# Fitting a minibinder to a phage integrase family protein

How does a small helical protein hold on to a surface rich in lysine, arginine and histidine? Charged and polar groups are already comfortable in water, so a binder must offer them well-placed partners to repay the cost of burying them. The target here is a phage integrase family protein from Bacillota, possibly just one domain of it.

Target sequence: MNKIPNEVEPLKNIKDIEKIKQYLKGKDNKRDYTIFTVGINVGLRAGDLLSLKWEDVLEGNTIKDTVYIKEEKTDKNKAFDLNKSAKDALRLYLNTQEGVLMGDYIFKSRKGDDHLQVRSLHKIINTLVRELKIKGNYGTHSLRKTFGYHRYINNVKLETLQKIFNHSTQAMTLKYIGITREVIQDAYNMVNL

Starting binder, 83 residues: MSIKELLKKSNKEAKKLAKILAKIMKKLGFSKKQVDQALDQMLDVVDEYYEDNFDQVKTLEDLIALIIIVLEKIKEVLKVFFQ

Folding the sequences together gives this model.
């Protein structure tokens, strides 16, 4: 009997997002707090998120509004914006650091100078949702999906999200961000004329 | 070779396949934008399935099932372009 791999989901419930943030703050885990907060606010692939260096986000002592990177997987240039939540998290984490070098990775592994690995982030996310009893299937790609889902339900145009994700169809974007048949059914039921 | 080493190698080979398929699209006359989008989408499929199922793949049978679903998803990406 063949085992079918599960697809990961966005974190749809804002209360679960707040639980994760408060849990990480309560444990004084500012690195993981910052990874999570930036990750749900920028729509980057996990590899690109974890590969960010301080020089990518800092201009002098100021956190940039727009960040330019080269995507790890495709070698293409990418620009993305940092919102207030992402900037505040980065500032919080920067303030815990002593003497950062501009060439340093923001999210370092506990061992050595290399960045945190994607597999380690997957474990971090799985541990968080398990300990906080957050139901569903989550992984590293949940961060990017969460970014898209919450923008969609807050009236960001689907075509904008399609462009951000570089998807060929809007149907692909809807599926990616976790818009399900149940959400469509709820739309039918929401208004009785 | 351990299952985890085979999994990592399989991931690399799936990415190579995606790149080969993109080169074929280019030779078939698809636009630069179409080839770019197809490649991005295929690579994202590969990453999602391999990265988010890494710990769940413990046997050769698990790995074969993962490879099959990744190939099916790559096919779904390409189907949009080949009408």
């Amino acid at each position: 009997m063949n085992k079918i791999p599960n697809e990961v989901e966005p974190l749809k419930n804002i209360k679960d997002i707040e639980k994760i943030k408060q849990y990480l703050k309560g444990k004084d885990n500012k690195r993981d707090y910052t990874i999570f907060t930036v990750g749900i606010n920028v729509g980057l692939r996990a590899g690109d998120l974890l590969s960010l260096k301080w020089e990518d986000v800092l201009e002098g002592n100021t956190i940039k509004d727009t960040v330019y990177i080269k995507e790890e997987k495709t070698d293409k240039n990418k620009a993305f914006d940092l919102n207030k939540s992402a900037k505040d998290a980065l500032r919080l984490y920067l303030n815990t650091q002593e003497g950062v070098l501009m060439g340093d990775y923001i999210f370092k592994s506990r061992k050595g100078d290399d960045h945190l690995q994607v597999r380690s982030l997957h474990k971090i996310i799985n541990t968080l949702v398990r300990e906080l009893k957050i139901k569903g299937n989550y992984g590293t790609h949940s961060l990017r999906k969460t970014f898209g889902y919450h923008r969609y339900i807050n009236n960001v145009k689907l075509e904008t999200l399609q462009k951000i994700f570089n998807h060929s169809t809007q149907a692909m974007t809807l599926k990616y961000i976790g818009i399900t048949r149940e959400v469509i059914q709820d739309a039918y039921n929401m208004v009785n004329l | 070779m351990s299952i985890k080493e085979l999994l990592k190698k399989s991931n690399k080979e799936a990415k190579k396949l995606a790149k080969i398929l993109a080169k074929i699209m280019k030779k078939l006359g698809f636009s630069k934008k179409q080839v770019d989008q197809a490649l991005d989408q295929m690579l994202d499929v590969v990453d999602e399935y391999y990265e988010d199922n890494f710990d769940q793949v413990k046997t050769l049978e698990d790995l074969i099932a993962l490879i099959i679903i990744v190939l099916e998803k790559i096919k779904e990406v390409l189907k949009v372009f080949f009408q």

The structures and effects on binding that follow are a computer model's plausible estimates, and none has been measured. Every swap is in the binder, and each mutant is compared with the running best, initially the starting design.

## D47->N + E48->A

On the binder's second helix, D47 and E48 form salt bridges with target K73 and K145, respectively. What happens when both become neutral?

The mutant is predicted to destabilize the complex. N47 still touches target K73 and A48 meets target H141, but both bridges vanish, as does the one from binder D40 to target K76. Lost charge pairing is the likely cost.

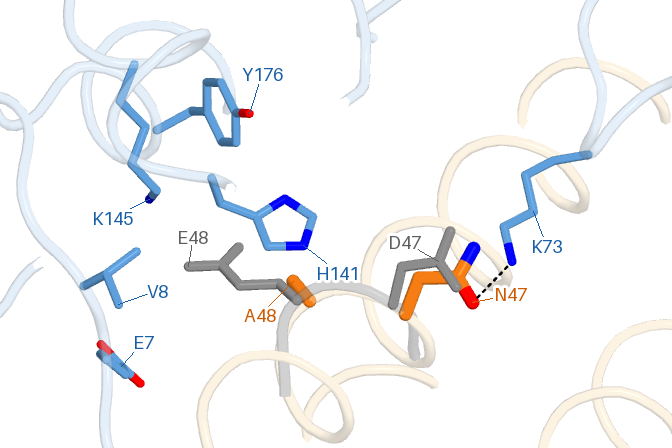
D47->N + E48->A near target K73, H141 and K145, with old side chains gray, new ones orange and target residues blue. Here and below, any dashes link polar atoms that lie close in one sampled model; a bond that most other predictions lack is treated as absent in the text.

## Q56->N

Binder Q56 only grazes target K3, N6 and N137. Does a shorter amide make a difference?

Predicted stability is essentially unchanged, and the starting design stays. N56 hydrogen-bonds to target N2, but a bond at this edge probably gains little over one to water.

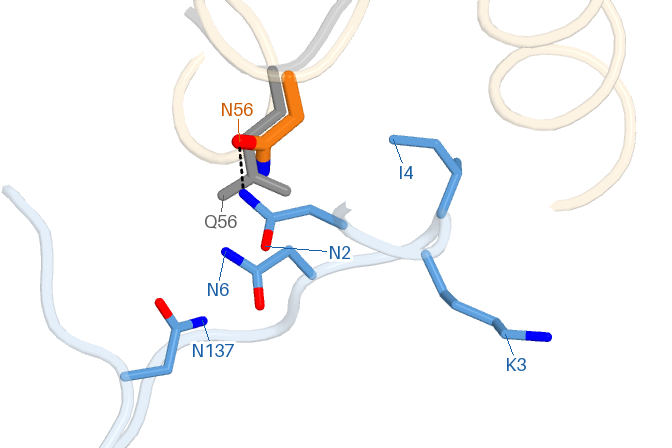
Q56->N beside target N2, K3, N6 and N137.

## D47->Y + L66->Q

D47 pairs with target K73, while L66, on the third helix, brushes target P5. How do an aromatic ring and an amide fare there?

Together they are predicted to destabilize the complex. Y47 lies against target K73 without a salt bridge, Q66 skims target I4, and binder I69 leaves target P5. Both mutants lacking the acid at 47 suffer, suggesting that its charge matters, though each carries a second swap.

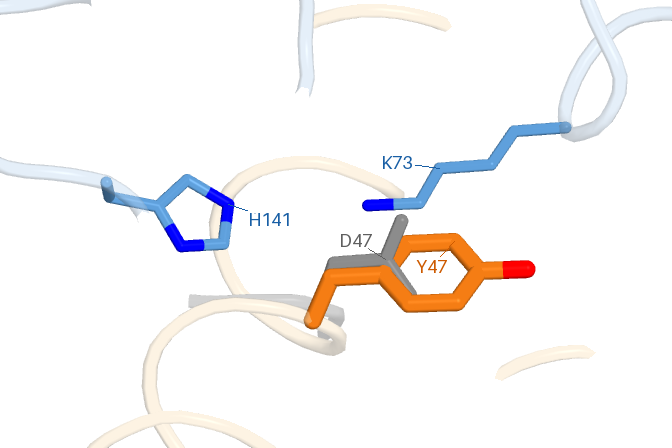
D47->Y with target K73 and H141.

## E51->D

Binder E51 rests against target V118. What comes of shortening it by one carbon?

This swap is predicted to stabilize the complex, and the mutant becomes the running best. D51 keeps the V118 contact and hydrogen-bonds to target H141, as does the backbone of binder D47. The shorter chain probably positions the same charge better, with less flexibility to surrender.

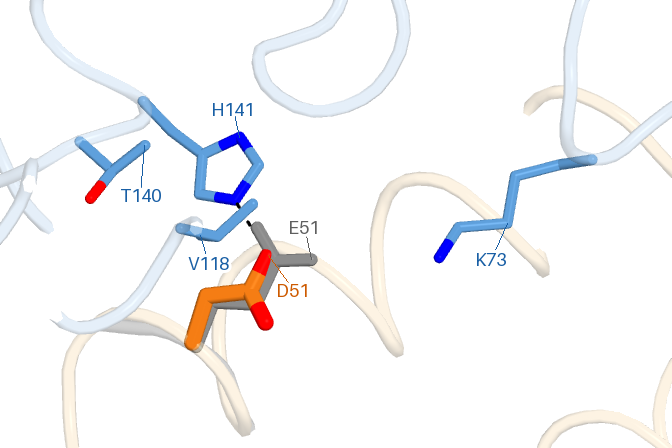
E51->D among target V118, T140 and H141.

## Q41->K + L66->Q

Binder Q41 touches target H167 and M172 and hydrogen-bonds to both the backbone and side chain of target S168. L66 now contacts target P5. Can lysine and glutamine take over?

The prediction is a strongly destabilized complex. K41 retains only the M172 contact, and Q66 has no lasting partner. Lysine cannot accept hydrogen bonds as an amide does, and it brings positive charge to a basic surface. That may explain the drop, although neither swap is tested alone.

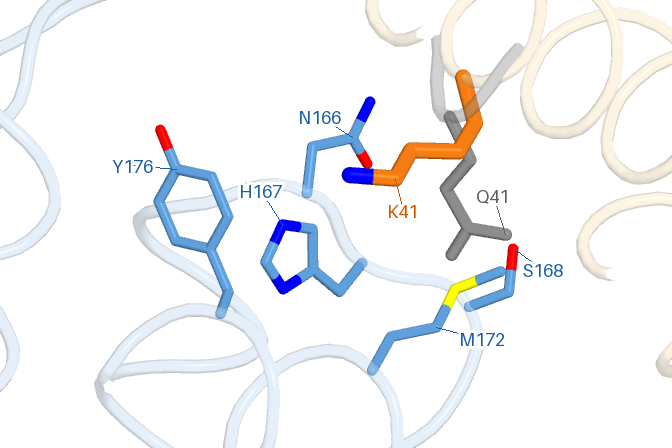
Q41->K near target H167, S168 and M172.

## E48->Q + D51->Q

E48 bridges to target K145, and D51 bonds to target H141. Will amides serve in place of these acids?

They are predicted to destabilize the complex severely. Q48 reaches K145 through a hydrogen bond alone, while Q51 touches target V118 but loses H141. Preserving polarity apparently does not make up for the lost charge and the extra length at 51.

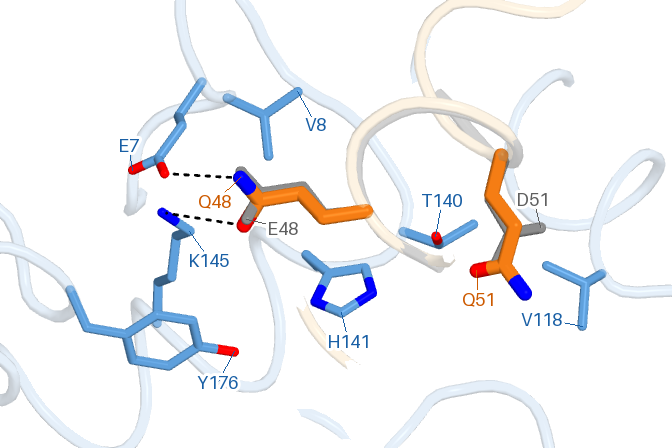
E48->Q + D51->Q with target V118, H141 and K145.

## D51->S + N53->Y

D51 contacts target V118 and H141, while N53 meets target P5 and bonds to the backbone of target N6. What does a small hydroxyl at one position and a large ring at the other achieve?

The complex is destabilized in the prediction. Y53 keeps the old contacts and adds target I4 and N137, but S51 gives up V118 and H141 for a bond to target T140. The gains at 53 may be too small to replace the aspartate.

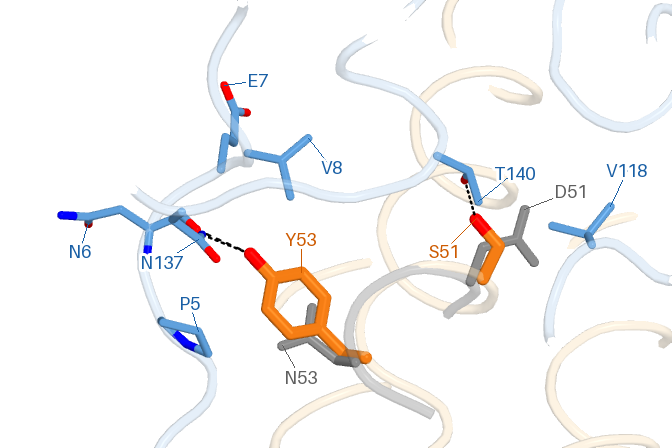
D51->S + N53->Y near target P5, N6, V118, N137 and T140.

## L66->E + F81->L

On the third helix, L66 touches target P5 and F81 touches target S168. How much depends on these contacts?

Little, it seems: predicted stability hardly moves, and the running best stands. Neither new residue keeps a steady contact, and binder E48 shifts from target K145 to Y176. Both swapped positions look peripheral, which also makes L66->Q a less likely cause of the earlier losses.

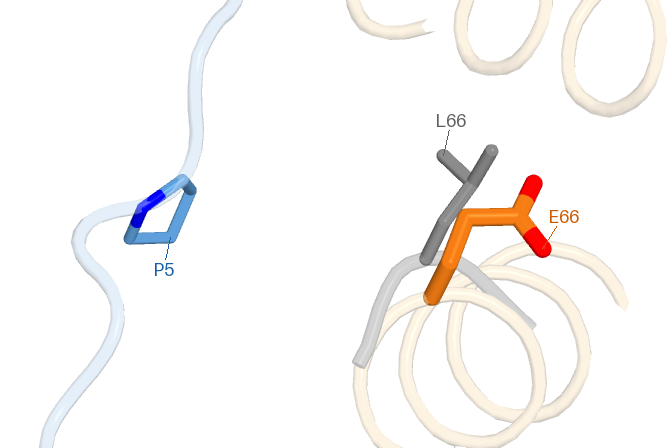
L66->E beside target P5.

## D52->T

Binder D52 hydrogen-bonds to target H122 and to the backbone of target T140 and H141. What follows if threonine replaces it?

The swap is predicted to be about neutral and is not kept. T52 loses those bonds and sits against target N6, V8 and H122. Perhaps the easier burial of an uncharged side chain offsets the loss.

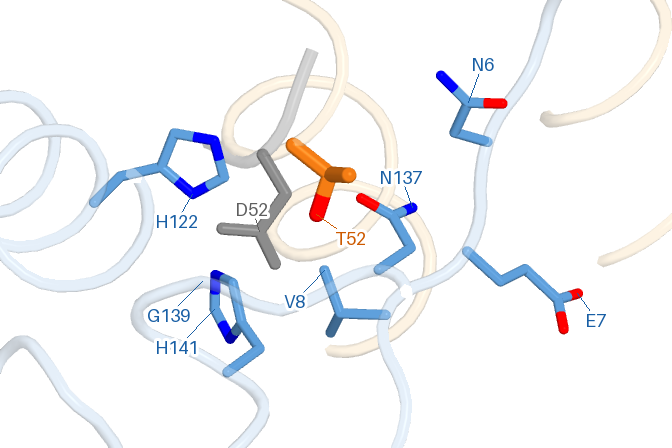
D52->T among target N6, V8, H122 and H141.

## F54->W + I69->Y

Binder F54 lies against target R119, and I69 against target P5. What do larger aromatic side chains do here?

The pair is predicted to stabilize the complex, giving a new running best. W54 stays on R119, while Y69 keeps P5 and hydrogen-bonds to target E7. Broad rings suit both arginine and proline, so either swap could be responsible.

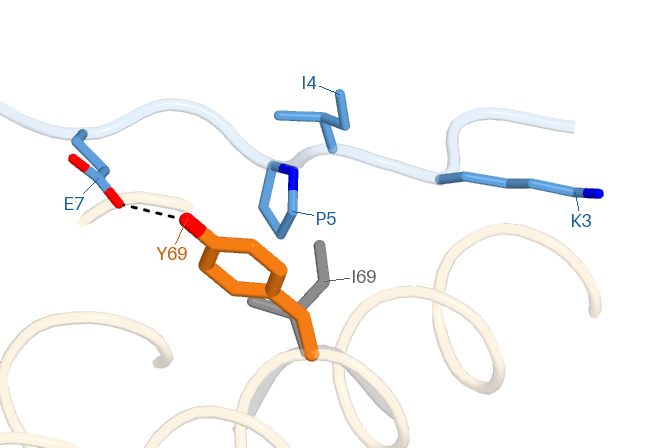
I69->Y near target I4, P5 and E7.

## D44->E + E76->R

Binder D44 forms salt bridges with target R45 and R144, and binder E76 lies just within reach of target K175. What results from lengthening one acid and reversing the other's charge?

A large destabilization is predicted. E44 keeps R144 and reaches target H167 and Y176 but loses R45, as does binder D40. R76 puts positive charge near target K175. Disrupted pairing and repulsion may both contribute.

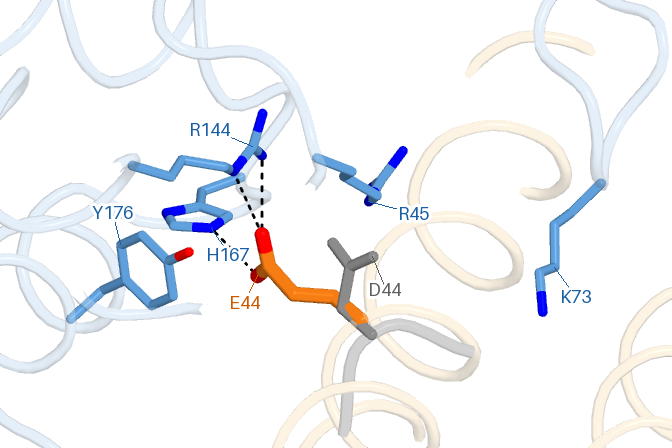
D44->E with target R45, R144, H167 and Y176.

## L43->Y + E48->W

Binder L43 touches target K73, while E48 bridges to target K145 and bonds to target Y176. Do rings suit these positions?

This mutant is predicted to destabilize the complex sharply. Y43 stays against K73, and W48 contacts target E7, H141, K145 and Y176, but the salt bridge and hydrogen bond are gone. Surface contact seems a poor substitute for the acid, consistent with the alanine and glutamine mutants at 48.

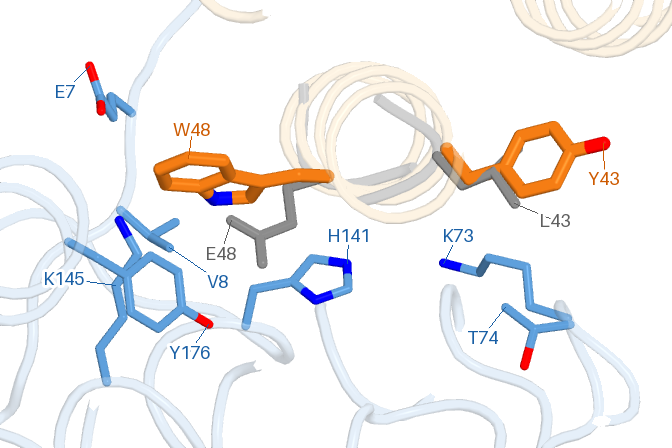
L43->Y + E48->W near target K73, H141, K145 and Y176.

## D52->T + A65->I

D52 now touches target V8 and bonds to its backbone, while A65, on the third helix, skirts target M1, N2 and K3. How do two branched side chains compare?

They are predicted to stabilize the complex, and this mutant becomes the running best. T52 meets target N6 and H122, I65 settles against target P5, and binder E61 reaches target M1. Added nonpolar contact at 65 is a plausible reason, since D52->T alone was neutral, but that test used an earlier design and leaves the credit unsettled.

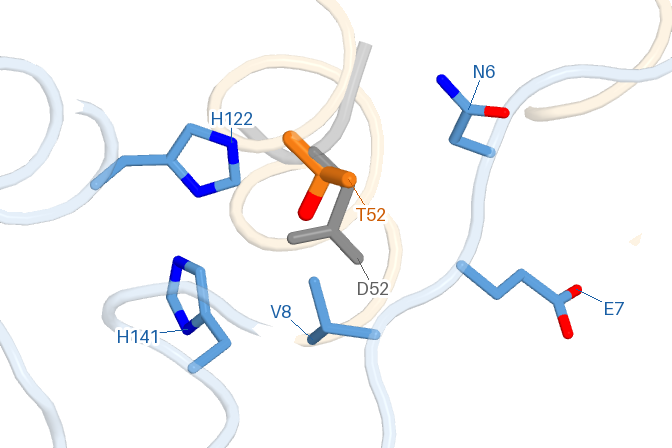
D52->T beside target N6, V8 and H122.

## Q37->H + D44->Y

Binder Q37 touches target N166 and S168 and bonds to the backbone of target H167. D44 now bridges to target R45, K73 and R144. Can histidine and tyrosine fill these roles?

The complex is predicted to be greatly destabilized. No reliable binding arrangement emerges, so the new contacts are unknown. Replacing a small acid with a bulky neutral ring among basic residues is a likely cause, though H37 may share the blame.

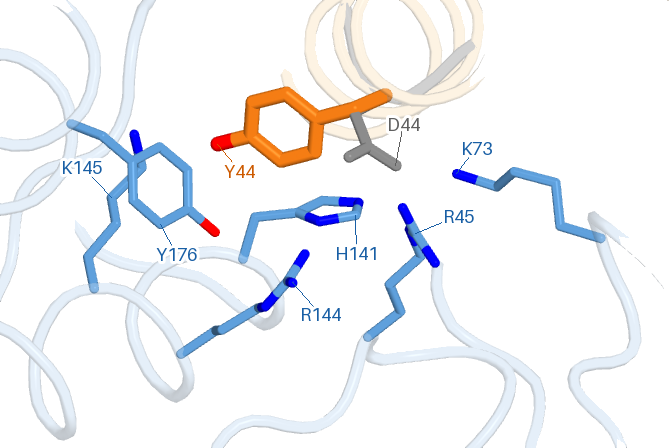
D44->Y overlaid on the running best's pose, with target R45, K73 and R144.

## Y49->N + T52->S

Binder Y49 leans on and hydrogen-bonds to target E7, while T52 touches target N6 and H122. What is the effect of making both smaller?

Destabilization is predicted, so the running best stays. N49 scarcely reaches E7, S52 makes a backbone hydrogen bond to N6, and binder E61 and I65 lose their target contacts. The smaller residues probably support the target's N-terminal loop less well.

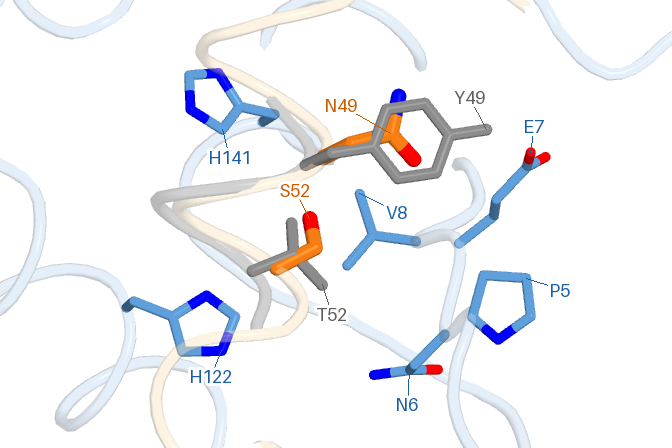
Y49->N + T52->S near target N6, E7 and H122.

## What this target wants from a binder

The best design carries E51->D + T52 in place of D52, together with F54->W + A65->I + I69->Y. Its complex is confidently modelled and predicted to be far more stable than the starting one.

Final sequence: MSIKELLKKSNKEAKKLAKILAKIMKKLGFSKKQVDQALDQMLDVVDEYYDTNWDQVKTLEDLIILIIYVLEKIKEVLKVFFQ

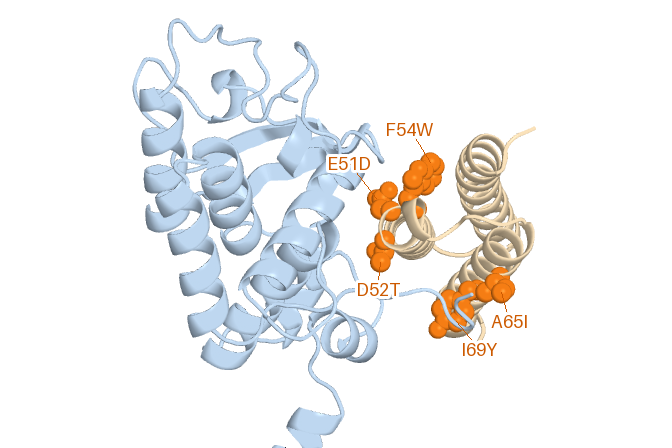
The final complex, with the target pale blue, the binder pale orange and side chains that differ from the start as orange spheres.

The predictions favor an acidic face on the binder's second helix. D44 sits among target R45, K73 and R144, D47 pairs with target K73, and E48 with target K145. D36 and D40, never swapped, bridge to target K76. Length matters too: aspartate is preferred to glutamate at 51, where it engages target H141 and R119.

Beside the acids, the favored design keeps glutamines at 37 and 41 to hydrogen-bond with the target's H167–S168 loop. It places W54 against target R119, and Y49, T52, I65 and Y69 along the target's N-terminal loop. Binder positions 56, 66 and 81 appear tolerant.

The predictions argue against neutralizing the acids at 44, 47, 48 and 51, lengthening D44, adding positive charge at 41 or 76, and shrinking 49 and 52 together. Most of these warnings come from paired swaps, so they are firmer as a pattern than for any single residue.